# Nanobody design against a YdeI/OmpD-associated protein

The target is a bacterial YdeI/OmpD-associated family protein.

Target sequence: MGKTGSKLKRERQPMPAFVEKALRKSDLFADYRSRPEYQQNDYLGWINQAKKQETKEKRLQQMLEELEKGGVYMKMSHPASAKQ

Starting nanobody, numbered sequentially: DVQLVESGGGSVQAGGSLRLSCAASGKTSRIFIMGWFRQAPGKEREGVAAGDIYLGLTYYADSVKGRFTVSLDNAENTVYLQMNSLKPEDTALYYCAAIRPGRFNKLKPSSADYWGQGTQVTVSS

In silico complex, binder last:
């Protein structure tokens, strides 16, 4: 066995209704889906982990801002998602 | 571009009630928070109340808690302010505001991206 079957991917996170609604109303669903799969899932996990509603709001705002701006992931540069 | 159109201002005696409304039109897909600010003569503009569109969280200035209620109608892109138990110190020009994602910092005026023209509320003794 040359490689383990262990994956680097995390468990799939469900998308909460308020996140789906936000992506659709902000016209950012396509931008979200264009991100690498790990970014899509990690955004959801990050939002889902928040215990306080205010923290969920802050994390949702950051995701939407980064998707709109492009080229940024979790406040870090991500040139592959840059917009013109 | 977002346009905000306010209505519902007027004159009322202390203890009375008024209901303000503000409808957003244009590129409303960029709006995350809608709310109300006010400016009394000789004073700086201050936040009154706001609500987010998606989680339904609301925010109030301490001076209006228990008397004012903000609500949003997401289908109509409209925010309301129900003002009860009005006092003379509530007299001000009331502005509707809209805030994009990532800009909200409590009820600070610098958070607002779009402003309405303002509607006057006058509360007499």
């Amino acid at each position: 066995m040359g490689k383990t079957g262990s994956k680097l991917k995390r468990e799939r996170q469900p998308m909460p209704a308020f996140v789906e609604k936000a992506l659709r109303k902000s016209d950012l669903f396509a931008d979200y889906r264009s991100r690498p799969e790990y970014q899509q899932n990690d955004y959801l996990g990050w939002i889902n982990q928040a215990k306080k509603q205010e923290t969920k709001e802050k994390r949702l705002q950051q995701m939407l801002e980064e998707l709109e701006k492009g080229g940024v992931y979790m406040k870090m540069s991500h040139p592959a998602s840059a917009k013109q | 571009d977002v346009q905000l159109v306010e209505s519902g201002g007027g004159s009322v005696q202390a203890g009375g009630s008024l209901r303000l409304s503000c409808a957003a039109s244009g590129k409303t897909s960029r709006i995350f928070i809608m709310g109300w600010f006010r400016q009394a003569p000789g004073k700086e503009r201050e936040g009154v109340a706001a609500g987010d569109i998606y989680l339904g969280l609301t925010y109030y200035a301490d001076s209006v808690k228990g008397r004012f209620t903000v609500s949003l109608d997401n289908a109509e892109n409209t925010v309301y302010l129900q003002m009860n138990s009005l006092k003379p110190e509530d007299t001000a020009l009331y502005y509707c505001a809209a805030i994009r994602p990532g800009r909200f910092n409590k009820l600070k005026p610098s958070s607002a991206d779009y402003w309405g023209q303002g509607t006057q509320v006058t509360v007499s003794s």

All structures here are computed, and every verdict on binding comes from their modelled interfaces rather than from measurement.

## The binder's three CDR loops

Problem: What happens with Tyr59His in CDR2 and Gly102Arg in CDR3?

Solution: The pair is predicted to destabilize the complex. Tyr59 only grazes target Glu57 and Gly102 has no steady partner. The variant has no reliable pose, so contacts cannot explain the loss.

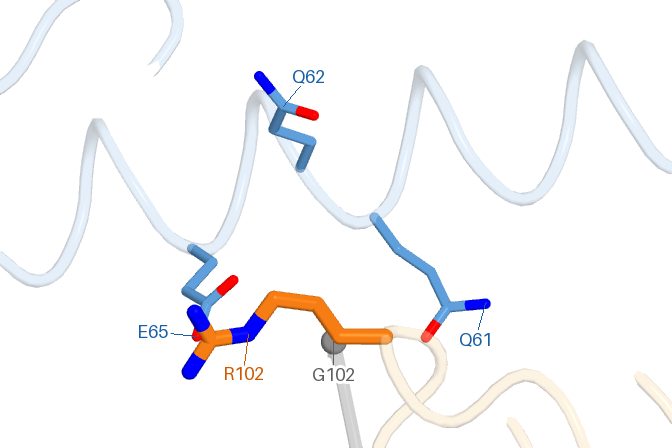
Gly102Arg overlaid on the earlier pose near target Gln61, Gln62 and Glu65, with the old side chain gray, the new orange and target residues blue. In every panel, a dashed line is a polar contact in that particular model; some don't hold up in repeat predictions, and the text doesn't count them.

Problem: How does Phe32Asn in CDR1 fare alongside Arg103His in CDR3?

Solution: Destabilization is predicted, with no dependable placement. Phe32 lies against target Leu60, Gln61 and Leu64, and polar asparagine probably covers those leucines poorly. Arg103 has no regular contact to lose.

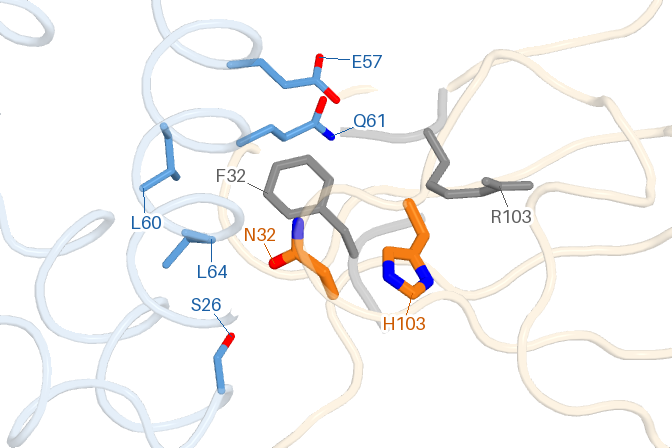
Phe32Asn and Arg103His with target Leu60, Gln61 and Leu64.

Problem: What follows from Leu55Thr in CDR2 and Arg100Lys in CDR3?

Solution: These swaps are expected to destabilize the complex, and the pose becomes uncertain. Leu55 rests on target Phe18 and Lys56, which shorter threonine may struggle to reach. Arg100 has no consistent partner.

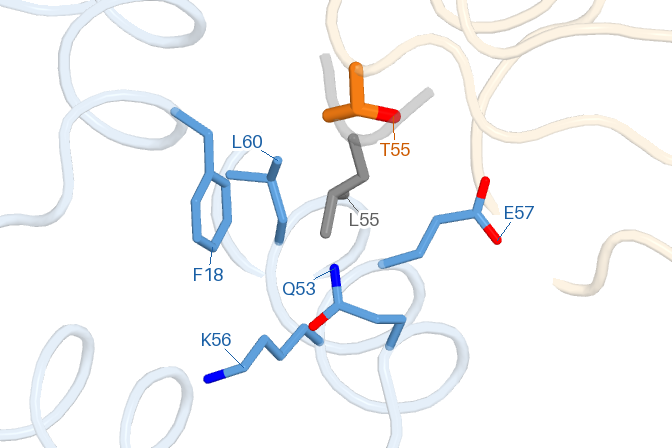
Leu55Thr on the earlier pose near target Phe18 and Lys56.

Problem: What about Phe32Thr with Leu57Gln in CDR2?

Solution: The modelled complex is destabilized and lacks a trustworthy pose. Both swaps make a packing residue polar: Phe32 over the target leucines, and Leu57 against target Gln53. Either could be responsible.

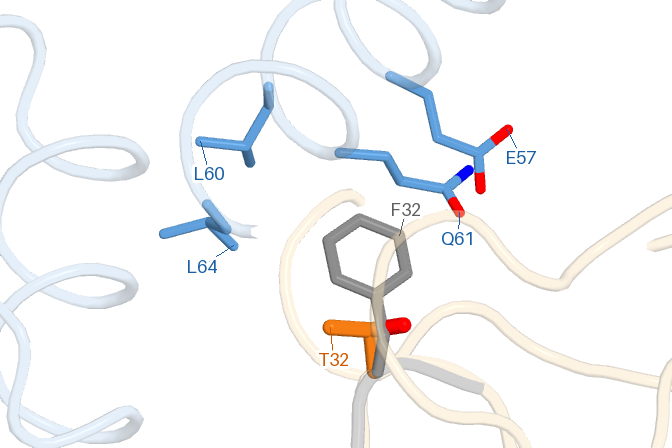
Phe32Thr on the earlier pose near target Leu60, Gln61 and Leu64.

Problem: How do Leu57Ala and Arg100Asn affect the complex?

Solution: They are predicted to destabilize it, leaving the placement unresolved. Alanine may be too short to meet target Gln53, though the charge removed at binder position 100 could also matter.

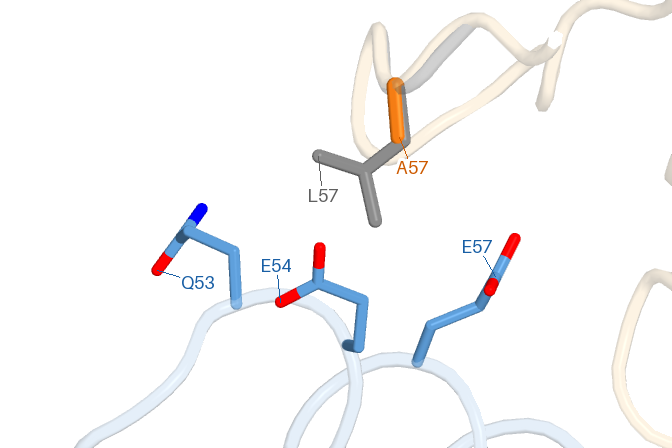
Leu57Ala on the earlier pose near target Gln53, Glu54 and Glu57.

Problem: What if CDR3 takes Gly102Arg and Phe104Leu?

Solution: The prediction is a destabilized complex, without a credible pose. Neither original residue touches the target consistently, so lost contacts offer no explanation. Glycine may allow a loop shape that arginine hinders.

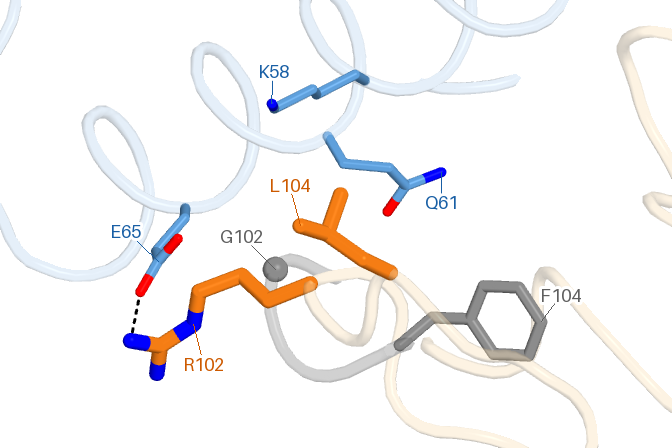
Gly102Arg and Phe104Leu with target Lys58, Gln61 and Glu65.

Problem: What comes of Ile53Val and Leu55Gly, both in CDR2?

Solution: Together they are computed to destabilize the complex, and no firm pose emerges. Ile53 merely brushes target Lys25, so the likelier cost is removing the side chain that meets target Phe18 and Lys56.

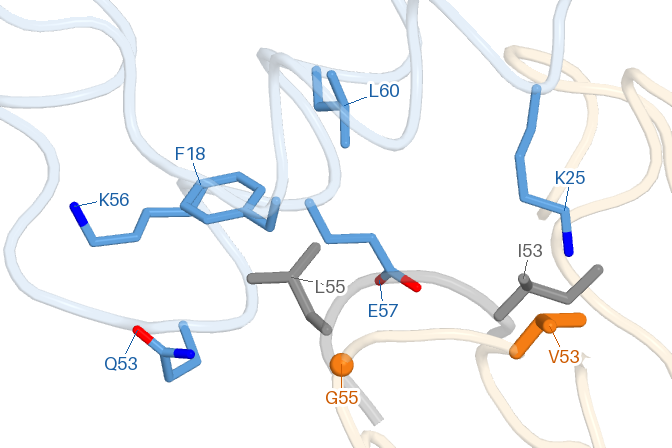
Ile53Val and Leu55Gly on the earlier pose near target Phe18, Lys25 and Lys56.

## Target Ser26, Gln53 and Glu57

Problem: How does Ser29Leu in CDR1 combine with Leu57Phe?

Solution: The combination is predicted to destabilize the complex. Ser29 sits against target Ser26 and Leu57 against target Gln53. Larger replacements might crowd either spot, but the pose is too uncertain to tell.

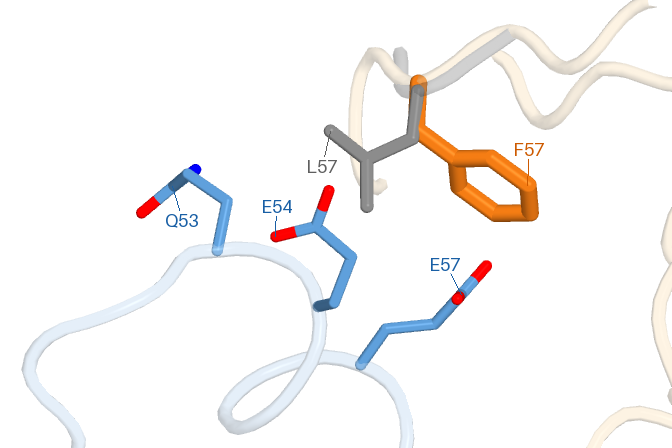
Leu57Phe on the earlier pose near target Gln53, Glu54 and Glu57.

Problem: And Leu57Phe paired with Gly102Arg?

Solution: This too is expected to destabilize the complex, with no reliable pose. Both swaps add bulk, one beside target Gln53 and one in CDR3. Neither appears alone, so blame cannot be assigned.

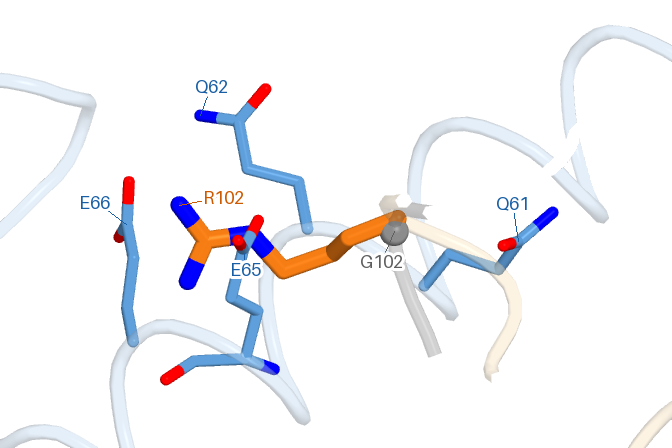
Gly102Arg on the earlier pose near target Gln61, Gln62 and Glu65.

Problem: What do Ser29Phe and the CDR2 swap Asp52Glu do?

Solution: They destabilize the predicted complex and leave its geometry in doubt. Asp52 lies close to target Glu57, and glutamate preserves that pairing of negative charges. Phenylalanine may also fit poorly beside target Ser26.

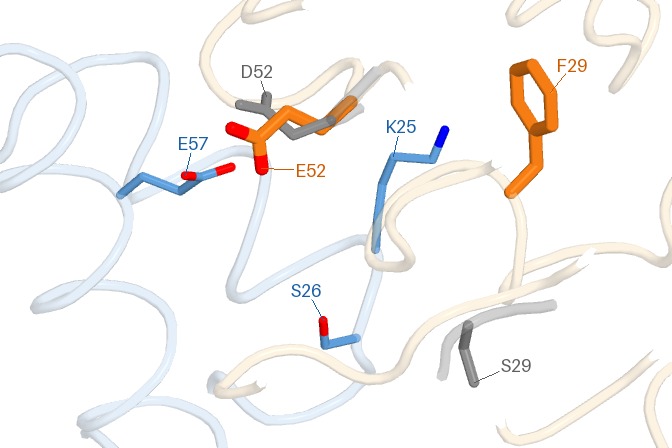
Ser29Phe and Asp52Glu on the earlier pose near target Ser26 and Glu57.

Problem: What results from Asp52Ser and Phe104Tyr?

Solution: The pair is predicted to stabilize the complex greatly, and this variant replaces the starting nanobody as the working design. Neutral Ser52 hydrogen-bonds to target Glu57, where aspartate presumably repelled it. Tyr104 lies against target Lys58 and Gln61, whereas phenylalanine had no steady contact. Both swaps plausibly contribute.

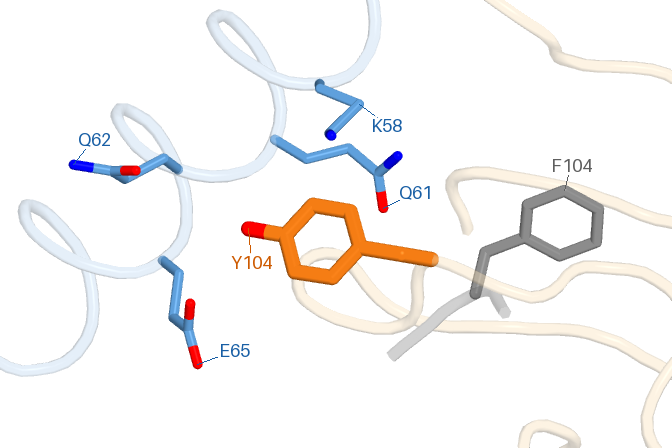
Phe104Tyr with target Lys58, Gln61, Gln62 and Glu65.

Problem: On this working design, how do Leu57Tyr and Arg103Lys fare?

Solution: Destabilization is predicted. The pose shifts, and Tyr57 keeps only target Gln53 of leucine's partners, losing Glu54 and Glu57. Binder position 103 trades a faint touch on target Gln61 for faint ones on those glutamates. Hydrogen bonds from Ser52 and Tyr59 to target Glu57, and from the Gly102 backbone to target Gln61, disappear. New ones, Tyr59 to target Gln53 and Gly102 to target Glu57, apparently fail to compensate.

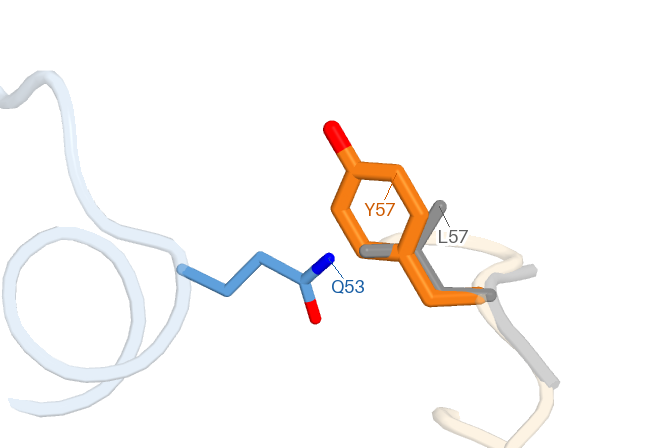
Leu57Tyr beside target Gln53, with the old binder overlaid on the new pose.

## The target helix from Lys56 to Leu64

Problem: What is the effect of Phe32Tyr with Gly102Ser?

Solution: The complex is expected to be destabilized. Tyr32 retains target Gln61 and Leu64 but loses Glu57 and Leu60. Ser102 just skims target Lys58, lacking glycine's backbone hydrogen bond to target Gln61. Other binder residues gain some packing, but the salt bridge from Lys106 to target Glu57 breaks.

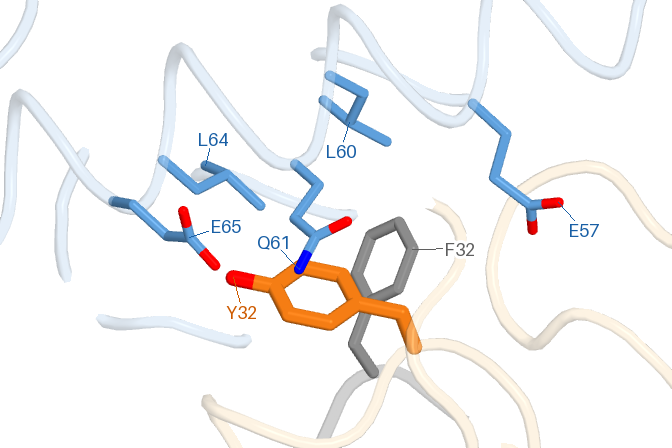
Phe32Tyr with target Glu57, Leu60, Gln61 and Leu64.

Problem: What if Phe32Tyr accompanies Arg103Lys instead?

Solution: Again the swaps are predicted to destabilize the complex. Tyr32 meets target Glu57 and Gln61 but neither leucine, while Lys103 grazes target Gln61 as arginine does. The Lys106 salt bridge goes, although the binder's Asn74 gains a backbone hydrogen bond to target Lys25. Both Tyr32 variants lose target Leu60, suggesting that a hydroxyl suits this greasy patch poorly.

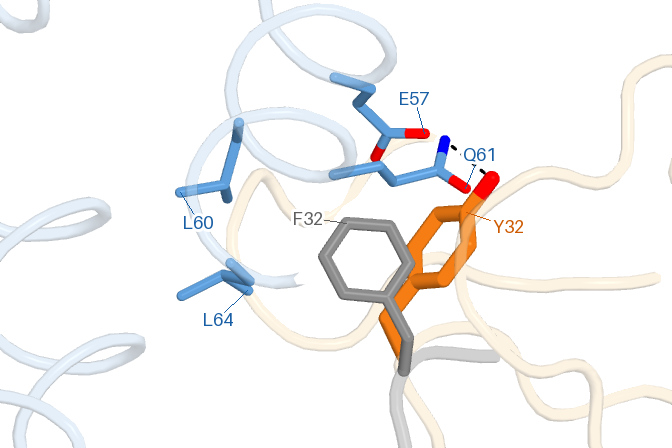
Phe32Tyr beside target Leu60, Gln61 and Leu64.

Problem: How about Leu55Phe together with Lys106Ile in CDR3?

Solution: A large destabilization is predicted. Phe55 adds target Gln53 and Leu60 to leucine's partners, Phe18, Lys56 and Glu57. However, the binder's Leu57 loses target Glu54 and Glu57, and Tyr59 loses its hydrogen bond, so the ring may displace its neighbours. Ile106 also gives up the salt bridge without finding a steady contact.

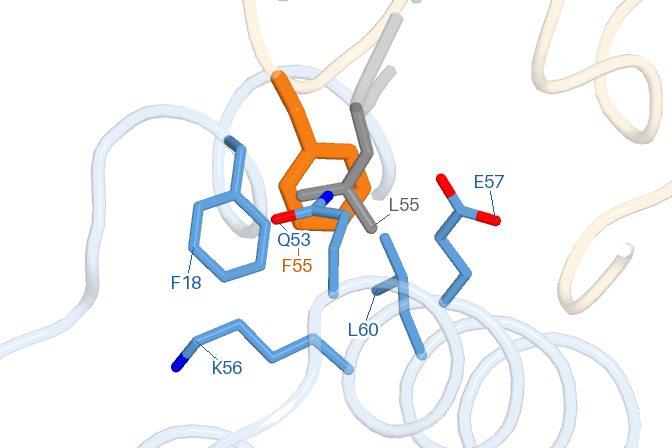
Leu55Phe with target Phe18, Gln53, Lys56, Glu57 and Leu60.

Problem: What happens when CDR3 takes Asn105Asp and Lys106Gln?

Solution: The variant is predicted to stabilize the complex and becomes the working design. Contacts do not explain why: binder position 105 has no steady partner either way, and Gln106 only brushes target Glu57. The salt bridge appears dispensable.

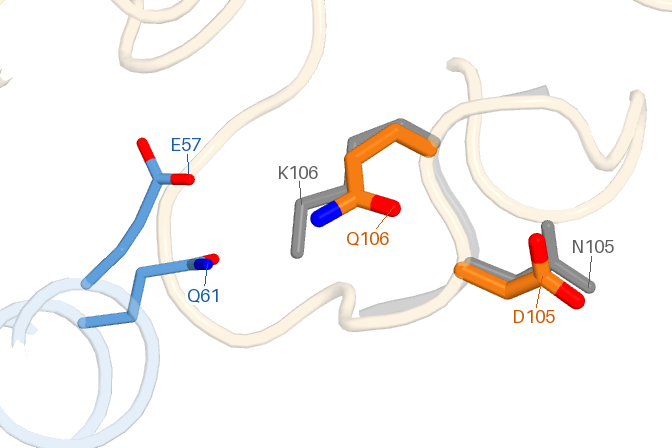
Asn105Asp and Lys106Gln with target Glu57 and Gln61.

Problem: From there, what do Ile33Ala in CDR1 and Gln106Phe do?

Solution: They are computed to stabilize the complex further, and both are kept. Phe106 presses against target Glu57 and Gln61, probably covering their side-chain carbons better than glutamine. Ala33 gives up a marginal contact with target Gln61, and the binder's Tyr54 gains packing on target Leu60. The swaps' separate shares are unknown.

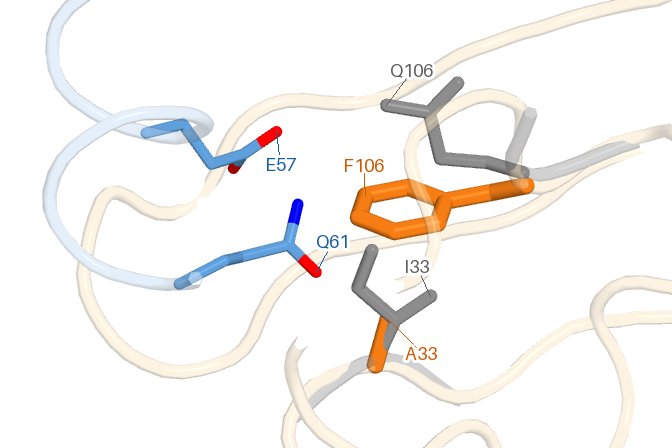
Ile33Ala and Gln106Phe with target Glu57 and Gln61.

## What this target wants

The best design carries Ile33Ala, Asp52Ser, Phe104Tyr, Asn105Asp and Lys106Phe. Its interface is modelled with confidence, and its predicted complex is far more stable than the starting one.

Final sequence: DVQLVESGGGSVQAGGSLRLSCAASGKTSRIFAMGWFRQAPGKEREGVAAGSIYLGLTYYADSVKGRFTVSLDNAENTVYLQMNSLKPEDTALYYCAAIRPGRYDFLKPSSADYWGQGTQVTVSS

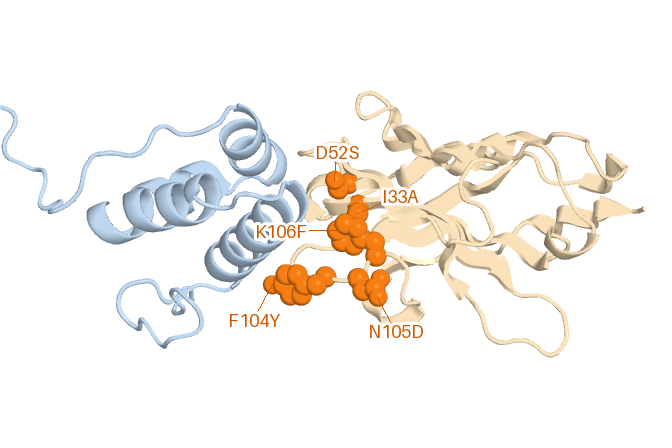
The whole final complex, with the target pale blue, the binder pale orange and side chains that differ from the start as orange spheres.

The predictions favor a binder built around target Glu57 and Gln61. Glu57 takes hydrogen bonds from the neutral hydroxyls of binder Ser52 and Tyr59, while Gln61 takes them from the backbone of binder Gly102 and Arg103. The aromatic rings of binder Tyr104 and Phe106 flank Gln61, also reaching target Lys58 and Glu57 respectively.

Hydrophobic packing completes the interface. Binder Phe32 covers target Leu60 and Leu64, helped at Leu64 by binder Pro101, and binder Tyr54 spans target Lys21, Ala22, Lys25 and Leu60. Leucine is favored at binder position 55, against target Phe18 and Lys56, and at 57, against target Gln53 and Glu54.

Since every swap comes in a pair, the cautions are inferences. The predictions argue against an acid at binder position 52, a polar group at 32, smaller or bulkier residues at 55 and 57, and replacing Gly102.